Q: The target is a DUF2283 domain-containing protein from Pseudonocardiaceae, possibly a single domain: MRIELDPKADAAYISLTGDELEPGRQTLDIPTPPDVAGSVVMDWKDGKLVGLEVLGASELLPPDFLARATNPGER

The starting nanobody, numbered sequentially, is: QVQLVESGGGLVQAGGSLRLSCAVSGRTVSSLAMGWFRQAPGKEREFVAGIIADSDSTYVADSAKGRFTISRDNAKNSVYLQMDSLKPEDTALYYCAAGDFSMRAYLTRPEYYDYWGQGTQVTVSS

This is the structural model for those sequences.
Amino acid sequence: MRIELDPKADAAYISLTGDELEPGRQTLDIPTPPDVAGSVVMDWKDGKLVGLEVLGASELLPPDFLARATNPGER
Amino acid sequence: QVQLVESGGGLVQAGGSLRLSCAVSGRTVSSLAMGWFRQAPGKEREFVAGIIADSDSTYVADSAKGRFTISRDNAKNSVYLQMDSLKPEDTALYYCAAGDFSMRAYLTRPEYYDYWGQGTQVTVSS
């Protein structure tokens, strides 16, 4: 599991397949609680959940979890 | 080298419809994040609608939801913005943009788009 954070966009990507975003994904938004100013997005490929993208990552994700993140493009 | 050419703008009465086209060359349109932005006189450029690379998921700004639809035609290597129920406040220069990214978070942010068209004018009269 790989966690990337782009602090400029305040967006995190959680990869379930380990490495890079793959082409051919189906991207679907997930509803969030009403008090949350952000979004969570599922990426699916070939019937498998391959990643989660979190918009507003600093507000939506626990700080201890975010501390594990790397910059985009650091593999 | 990616190039974008917009067409389909014009003058239309309020309540009318227009379809904007963006022809893409140099890359397969499905491999790019594609966005429509607009800029009205005296205002900053704003996101209208977009499609993420390698995805059929579309996103439309709140000001255009239910009225505008973005679509991709892989056979013609083009994207379209169908604009229905047009209002005078939709008057703007409309730009097609493309970027090499797959993240939903970047879609509304012009700084992530590397390729821009010249724009096509849409004018909606009362």
């Amino acid at each position: 599991m790989r966690i990337e954070l782009d602090p400029k966009a305040d967006a995190a990507y959680i990869s379930l397949t380990g490495d890079e975003l793959e082409p051919g994904r189906q991207t679907l938004d997930i509803p969030t609680p009403p008090d949350v100013a952000g979004s969570v997005v599922m990426d699916w490929k070939d019937g498998k959940l391959v990643g989660l993208e979190v918009l507003g990552a600093s507000e939506l994700l626990p700080p201890d979890f975010l501390a594990r993140a790397t910059n985009p493009g650091e593999r | 080298q990616v190039q974008l050419v917009e067409s389909g703008g014009g003058l239309v009465q309020a309540g009318g419809s227009l379809r904007l086209s963006c022809a893409v060359s140099g890359r397969t349109v499905s491999s790019l994040a594609m966005g429509w932005f607009r800029q009205a006189p005296g205002k900053e450029r704003e996101f209208v609608a977009g499609i993420i690379a390698d995805s059929d998921s579309t996103y439309v700004a709140d000001s255009a939801k239910g009225r505008f639809t973005i679509s991709r035609d892989n056979a013609k290597n083009s994207v379209y913005l169908q604009m229905d129920s047009l209002k005078p406040e939709d008057t703007a220069l409309y730009y097609c943009a493309a970027g090499d990214f797959s993240m939903r978070a970047y879609l509304t942010r012009p700084e992530y788009y590397d390729y821009w068209g010249q724009g096509t004018q849409v004018t909606v009269s009362s």

A: All structures and binding outcomes here are predictions from modeled interfaces, not measurements.

Q: Is binding gained or reduced with Arg109→Asp in CDR3?

A: Neither; predicted binding is about the same. Position 109 stops touching target Ala9, and binder Tyr112 loses its hydrogen bond to target Asp6. A new salt bridge from binder Glu111 to target Lys8 may compensate.

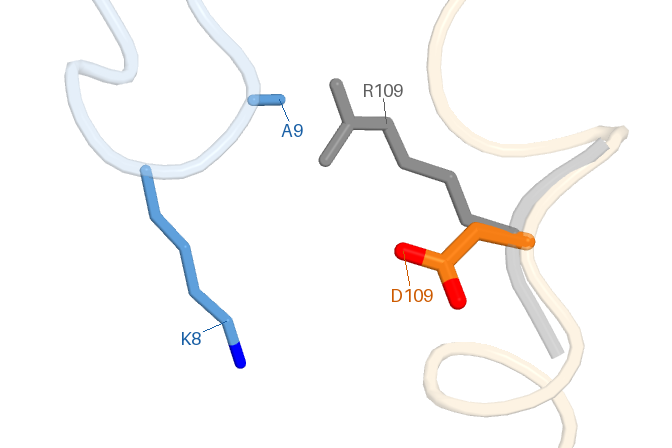
Arg109→Asp near target Lys8 and Ala9, with the old side chain gray, the new one orange and target residues blue. Only one of the repeated predictions is pictured each time, with dashes for its possible hydrogen bonds; some don't hold up in repeat predictions, and the text doesn't count them.

Q: Summarize the consequence of Ala105→Gly with Tyr112→Pro, both in CDR3.

A: Greatly reduced predicted binding, with no reliable pose. Ala105 packs against target Leu55 and hydrogen-bonds through its backbone to Glu53, while Tyr112 bonds to target Asp6. Glycine removes the packing methyl and proline the hydroxyl; either could be responsible.

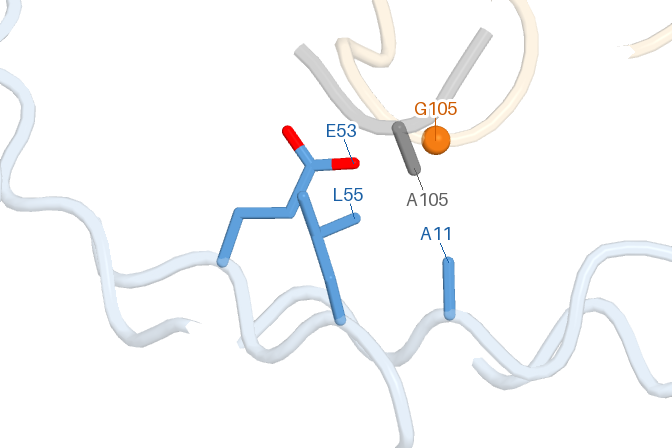
Ala105→Gly with target Ala11, Glu53 and Leu55.

Q: Does Tyr59→His in CDR2, with Tyr106→Asn in CDR3, reduce affinity?

A: Yes, predicted affinity falls sharply, and the placement becomes uncertain. Tyr59 hydrogen-bonds to target Asp29; Tyr106 bonds to target Asp6 and rests against Ala9. The shorter replacements may not reach these partners.

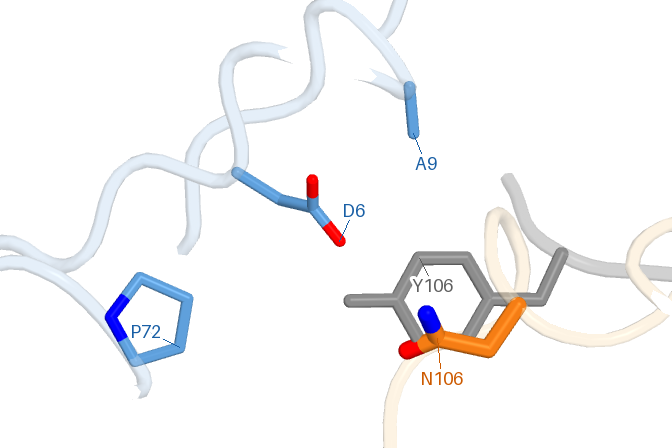
Tyr106→Asn with target Asp6, Ala9 and Pro72.

Q: Does Ser102→Leu with Arg109→Leu, both in CDR3, weaken or strengthen binding?

A: It strengthens predicted binding and becomes the working design. Ser102 offers a backbone hydrogen bond to target Arg25, whereas leucine packs against Leu21 and Pro23, a nonpolar patch that plausibly suits it. Leu109 only grazes target Ala9 and Leu55. CDR2 also gains hydrogen bonds to the target backbone while some packing elsewhere is lost, so neither mutation earns sole credit.

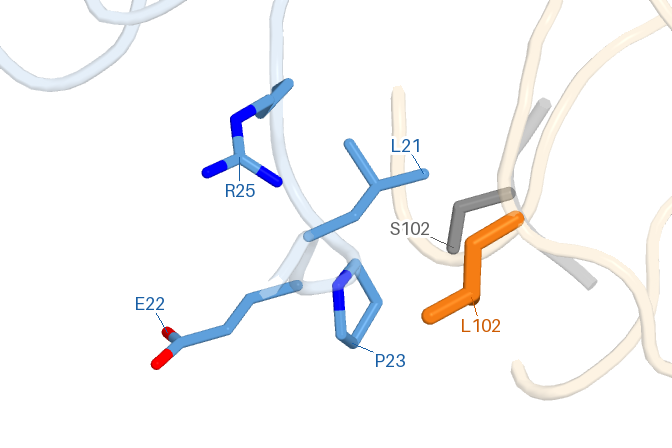
Ser102→Leu with target Leu21, Glu22, Pro23 and Arg25.

Q: Would Tyr106→Thr with Tyr112→Trp be preferred over the working design?

A: No, the working design is predicted to bind far better, and the variant finds no convincing pose. Both tyrosines hydrogen-bond to target Asp6 and pack against Ala9. Threonine may be too short, or tryptophan the wrong shape, to preserve that arrangement.

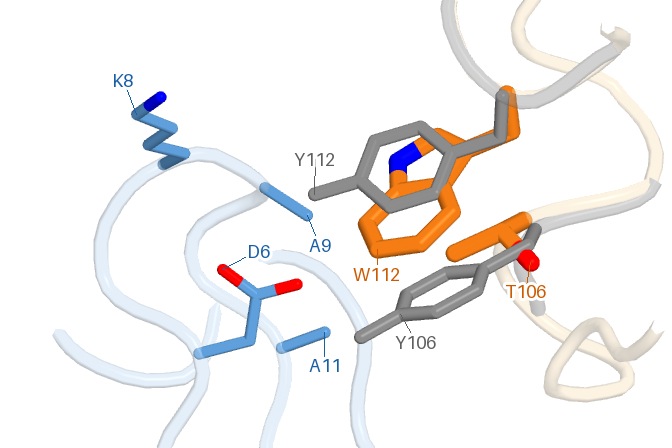
Tyr106→Thr and Tyr112→Trp overlaid on the earlier pose, near target Asp6, Lys8, Ala9 and Ala11.

Q: Any binding benefit from Tyr59→Leu with Tyr112→Leu?

A: None. It is a large predicted liability, leaving no dependable pose. Leucine cannot supply the side-chain hydrogen bonds that Tyr59 now makes to target Thr27 and Tyr112 makes to target Asp6, though which loss matters is unresolved.

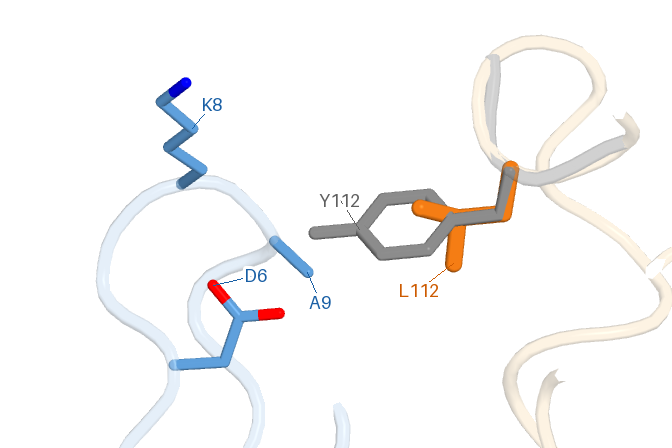
Tyr112→Leu overlaid on the earlier pose, near target Asp6, Lys8 and Ala9.

Q: Is binding gained or reduced with Met103→Trp in CDR3?

A: Gained, in the prediction, and the working design takes this mutation. Methionine touches target Leu21 and Glu53. Tryptophan spreads across target Glu4, Asp6, Ala11, Ala12, Tyr13, Glu53 and Pro72, suggesting that its broad, flat ring covers a strand surface that methionine underfills.

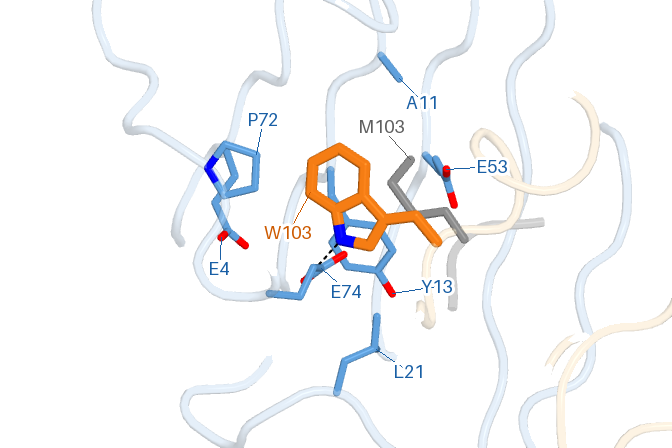
Met103→Trp with target Glu4, Ala11, Tyr13, Glu53 and Pro72.

Q: Summarize the effect of Leu102→Trp, Arg104→Asn, Ala105→Asn and Glu111→Trp together.

A: Much poorer predicted binding, without a trustworthy pose. Leu102 sits against target Leu21 and Pro23, and Arg104 and Ala105 hold target Glu53 and Leu55; Glu111 has no stable partner. Extra bulk at 102 or 105 might disrupt this CDR3 stretch, but the causes cannot be separated.

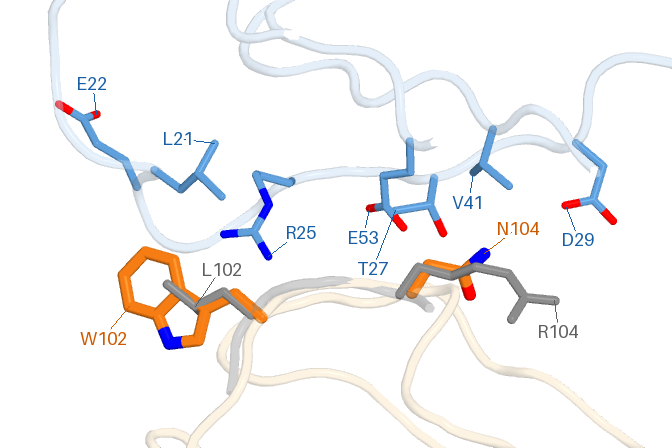
Leu102→Trp and Arg104→Asn with target Leu21, Arg25, Asp29 and Glu53.

Q: Does Arg104→Lys reduce affinity?

A: Yes, it reduces predicted affinity. Lysine keeps the backbone bond to target Glu53, trades packing on Leu55 for Val41, and adds a salt bridge to Asp29. The contacts do not clearly explain the drop.

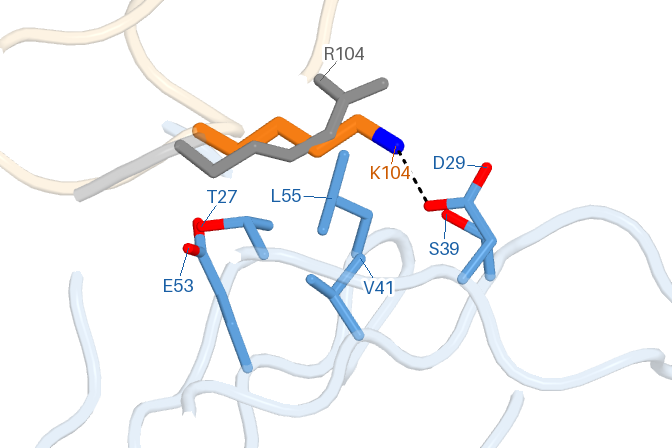
Arg104→Lys with target Asp29, Val41, Glu53 and Leu55.

Q: Does Tyr59→Trp weaken or strengthen binding?

A: Neither; predicted binding holds steady. The hydrogen bond to target Thr27 gives way to packing there and a bond to Asp29, apparently an even exchange.

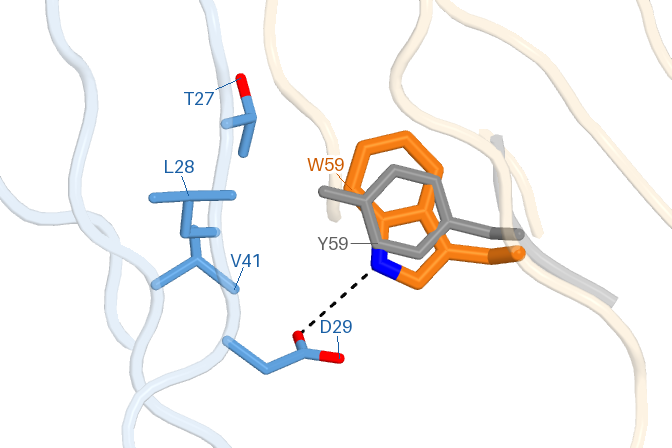
Tyr59→Trp with target Thr27, Leu28, Asp29 and Val41.

Q: Would Asp54→Ile and Ser55→Asn in CDR2, with Arg104→Asn and Tyr112→Arg, be preferred?

A: No, the working design is predicted to bind better. Position 54 shifts from target Pro23 and Gly24 to Gly24 and Arg25, and 55 loses its bond to the Arg25 backbone. Asn104 adds a bond to target Glu53 but leaves Leu55, while Arg112 forms a salt bridge with target Asp6 but leaves Ala9. The new polar contacts seemingly fail to repay the losses.

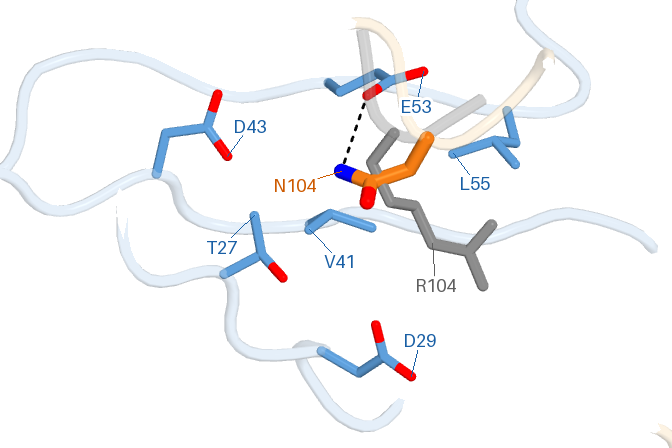
Arg104→Asn with target Asp29, Val41, Glu53 and Leu55.

Q: Any benefit from Ser57→Leu in CDR2?

A: None; it is a predicted liability. Leucine still touches target Thr27 but lacks serine's hydrogen bond to its backbone. Binder Ala53 and Ser55 also lose their bonds to target Gly24 and Arg25, suggesting that a larger side chain unsettles the loop.

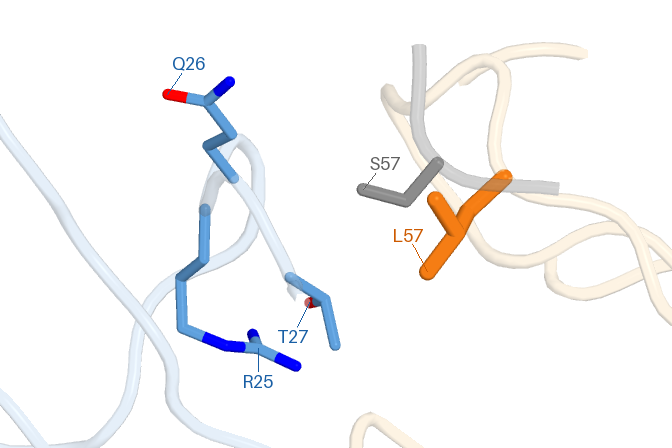
Ser57→Leu with target Arg25, Gln26 and Thr27.

Q: Is binding gained or reduced with Tyr59→Phe?

A: Neither; the prediction barely moves. Phenylalanine packs against target Thr27 instead of hydrogen-bonding to it, and binder Asp54 gains a backbone bond to target Gly24. The hydroxyl appears dispensable.

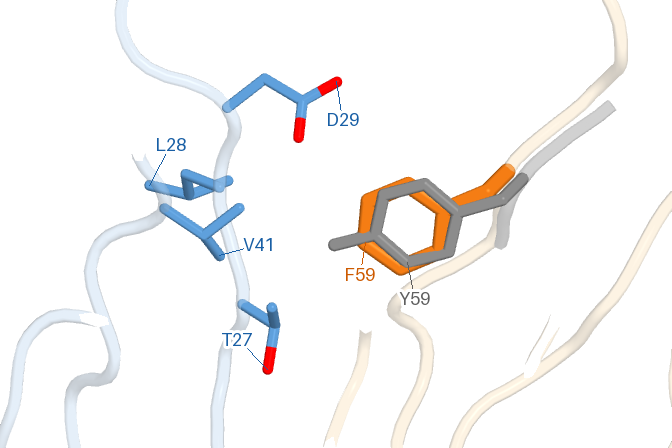
Tyr59→Phe with target Thr27, Leu28, Asp29 and Val41.

Q: Summarize the effect of Tyr59→Phe combined with Asp100→Leu, Arg104→Lys and Tyr106→Arg in CDR3.

A: Enhanced predicted binding, and all four enter the working design. Arg106 turns tyrosine's hydrogen bond with target Asp6 into a salt bridge and reaches the backbone of Glu74 and Arg75 at the target's C-terminus. Leu100 brushes that Arg75, where aspartate had no steady partner, and binder Leu102 now packs and bonds against it too.

Lys104 bridges to target Asp29 while retaining Glu53 and Leu55, and Phe59 moves onto target Leu55, although CDR2 sheds several hydrogen bonds. Since neither Phe59 nor Lys104 helps alone, engaging the target's tail is a plausible source of the gain.

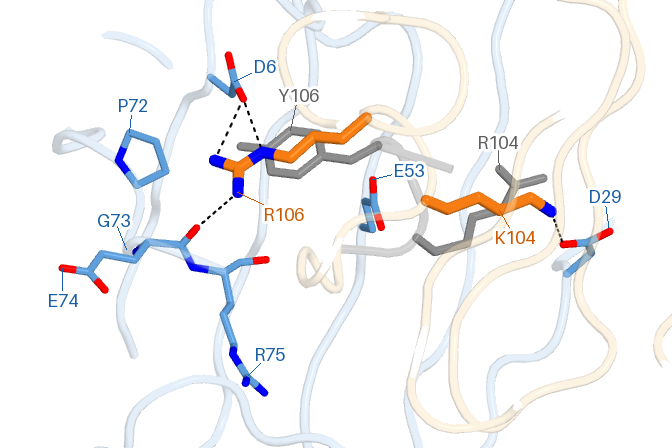
Tyr106→Arg and Arg104→Lys with target Asp6, Asp29, Glu53, Glu74 and Arg75.

Q: Does Phe101→Leu with Ala105→Lys, both in CDR3, reduce affinity?

A: Yes, predicted affinity drops steeply, and no credible pose emerges. Phe101 only skims target Arg75, whereas Ala105 lies against target Glu53 and Leu55. Lysine may not fit there, though it is not tried alone.

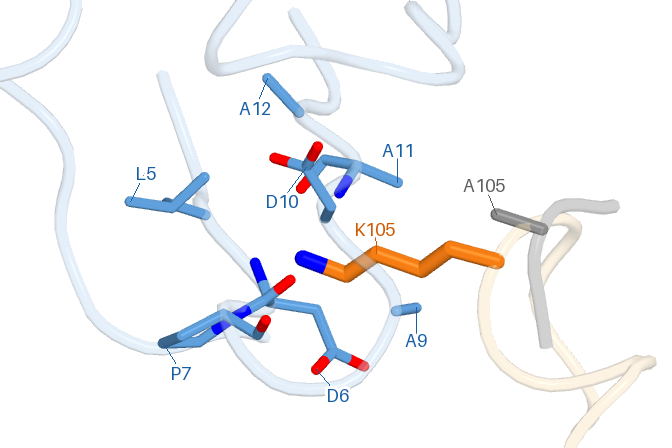
Ala105→Lys overlaid on the earlier pose, near target Leu5, Asp6, Ala9 and Ala11.

Q: Does Leu109→Asp weaken or strengthen binding?

A: It weakens predicted binding. Aspartate forms a salt bridge with target Lys8 but gives up leucine's packing on Lys8 and Ala9. Charge pairs must compete with water, which may explain why aspartate roughly matches the original arginine yet trails leucine.

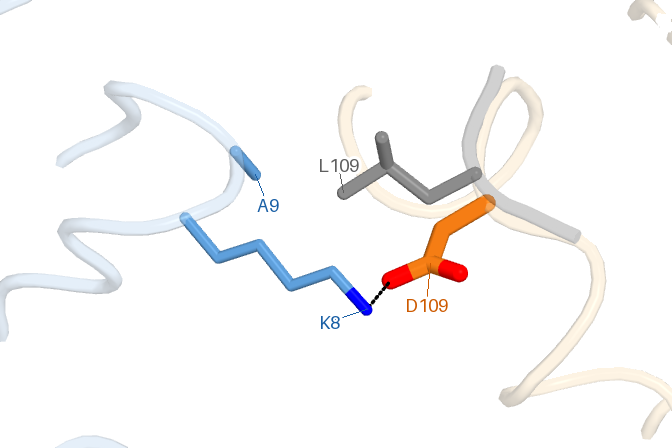
Leu109→Asp with target Lys8 and Ala9.

Q: Would Asp54→Gly with Ser57→Arg be preferred?

A: No, the working design is predicted to bind far better. Gly54 still bonds to target Gly24 but loses aspartate's packing, and Arg57 leaves target Thr27 for a salt bridge with Asp29. Binder Phe59 also releases target Leu55, and binder Leu102 releases target Arg75, suggesting that the disturbance spreads.

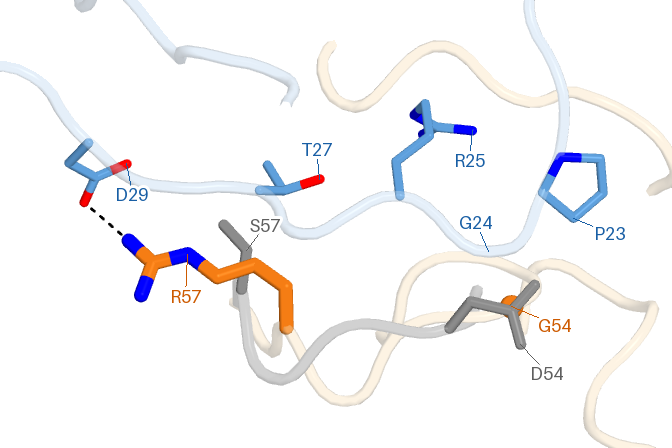
Ser57→Arg and Asp54→Gly with target Gly24, Arg25, Thr27 and Asp29.

Q: Any benefit from Phe59→Met?

A: No predicted benefit, and no harm. Methionine makes only slight contact with target Leu55, where phenylalanine packs, while binder Trp103 picks up target Leu5. Position 59 seems not to require a ring here.

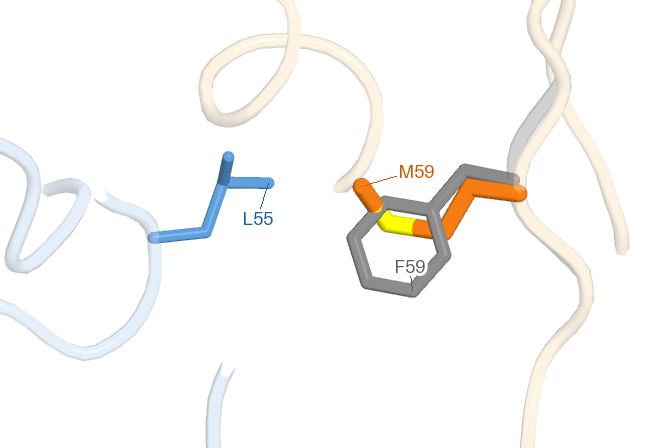
Phe59→Met with target Leu55.

Q: Is binding gained or reduced with Leu100→Asp and Arg106→Tyr?

A: Greatly reduced, in the prediction. Tyr106 regains its hydrogen bond to target Asp6 and packing on Ala9, but the salt bridge and the bonds to the tail disappear. Positions 100 and 102 lose target Arg75, and Phe59 loses target Leu55. This reversal supports Leu100 and Arg106 as a pair, without dividing the credit.

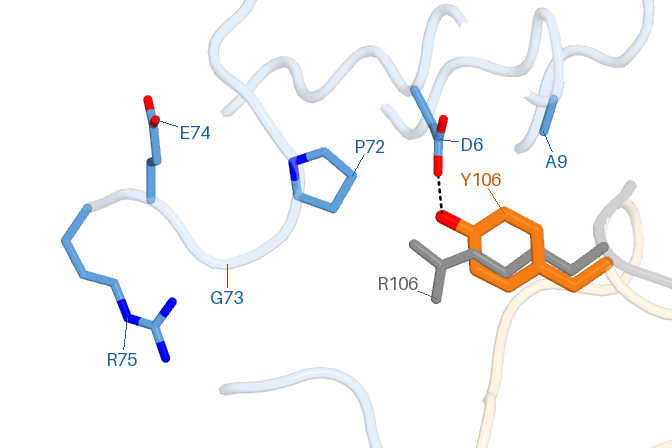
Arg106→Tyr with target Asp6, Ala9, Glu74 and Arg75.

Q: Which design is best overall?

A: The one carrying Tyr59→Phe, Asp100→Leu, Ser102→Leu, Met103→Trp, Arg104→Lys, Tyr106→Arg and Arg109→Leu. It is predicted to bind far better than the start, with a confidently modeled interface: QVQLVESGGGLVQAGGSLRLSCAVSGRTVSSLAMGWFRQAPGKEREFVAGIIADSDSTFVADSAKGRFTISRDNAKNSVYLQMDSLKPEDTALYYCAAGLFLWKARLTLPEYYDYWGQGTQVTVSS

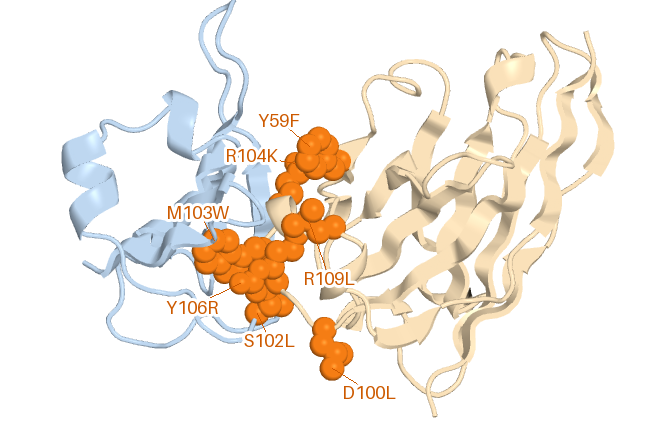
The final complex, with the target pale blue, the binder pale orange and side chains that differ from the start as orange spheres.

Q: What does this target want from a binder?

A: The predictions favor an interface carried by CDR3: leucine at 102 against target Leu21 and Pro23, tryptophan at 103 across the strands around Tyr13, and backbone bonds from 104 and 105 to target Glu53. They favor arginine at 106, alongside Leu100, to link target Asp6 with the tail, and nonpolar packing from 109 on target Lys8 and Ala9. Lys104 belongs to the best combination but hurts alone.

In CDR2, small, polar Ser57 is favored beside target Thr27, while 59 tolerates several large side chains. Ala105 and Tyr112 are safest kept, although the evidence comes only from combined mutations. The predictions argue against enlarging 57 and against trading close packing for a salt bridge alone.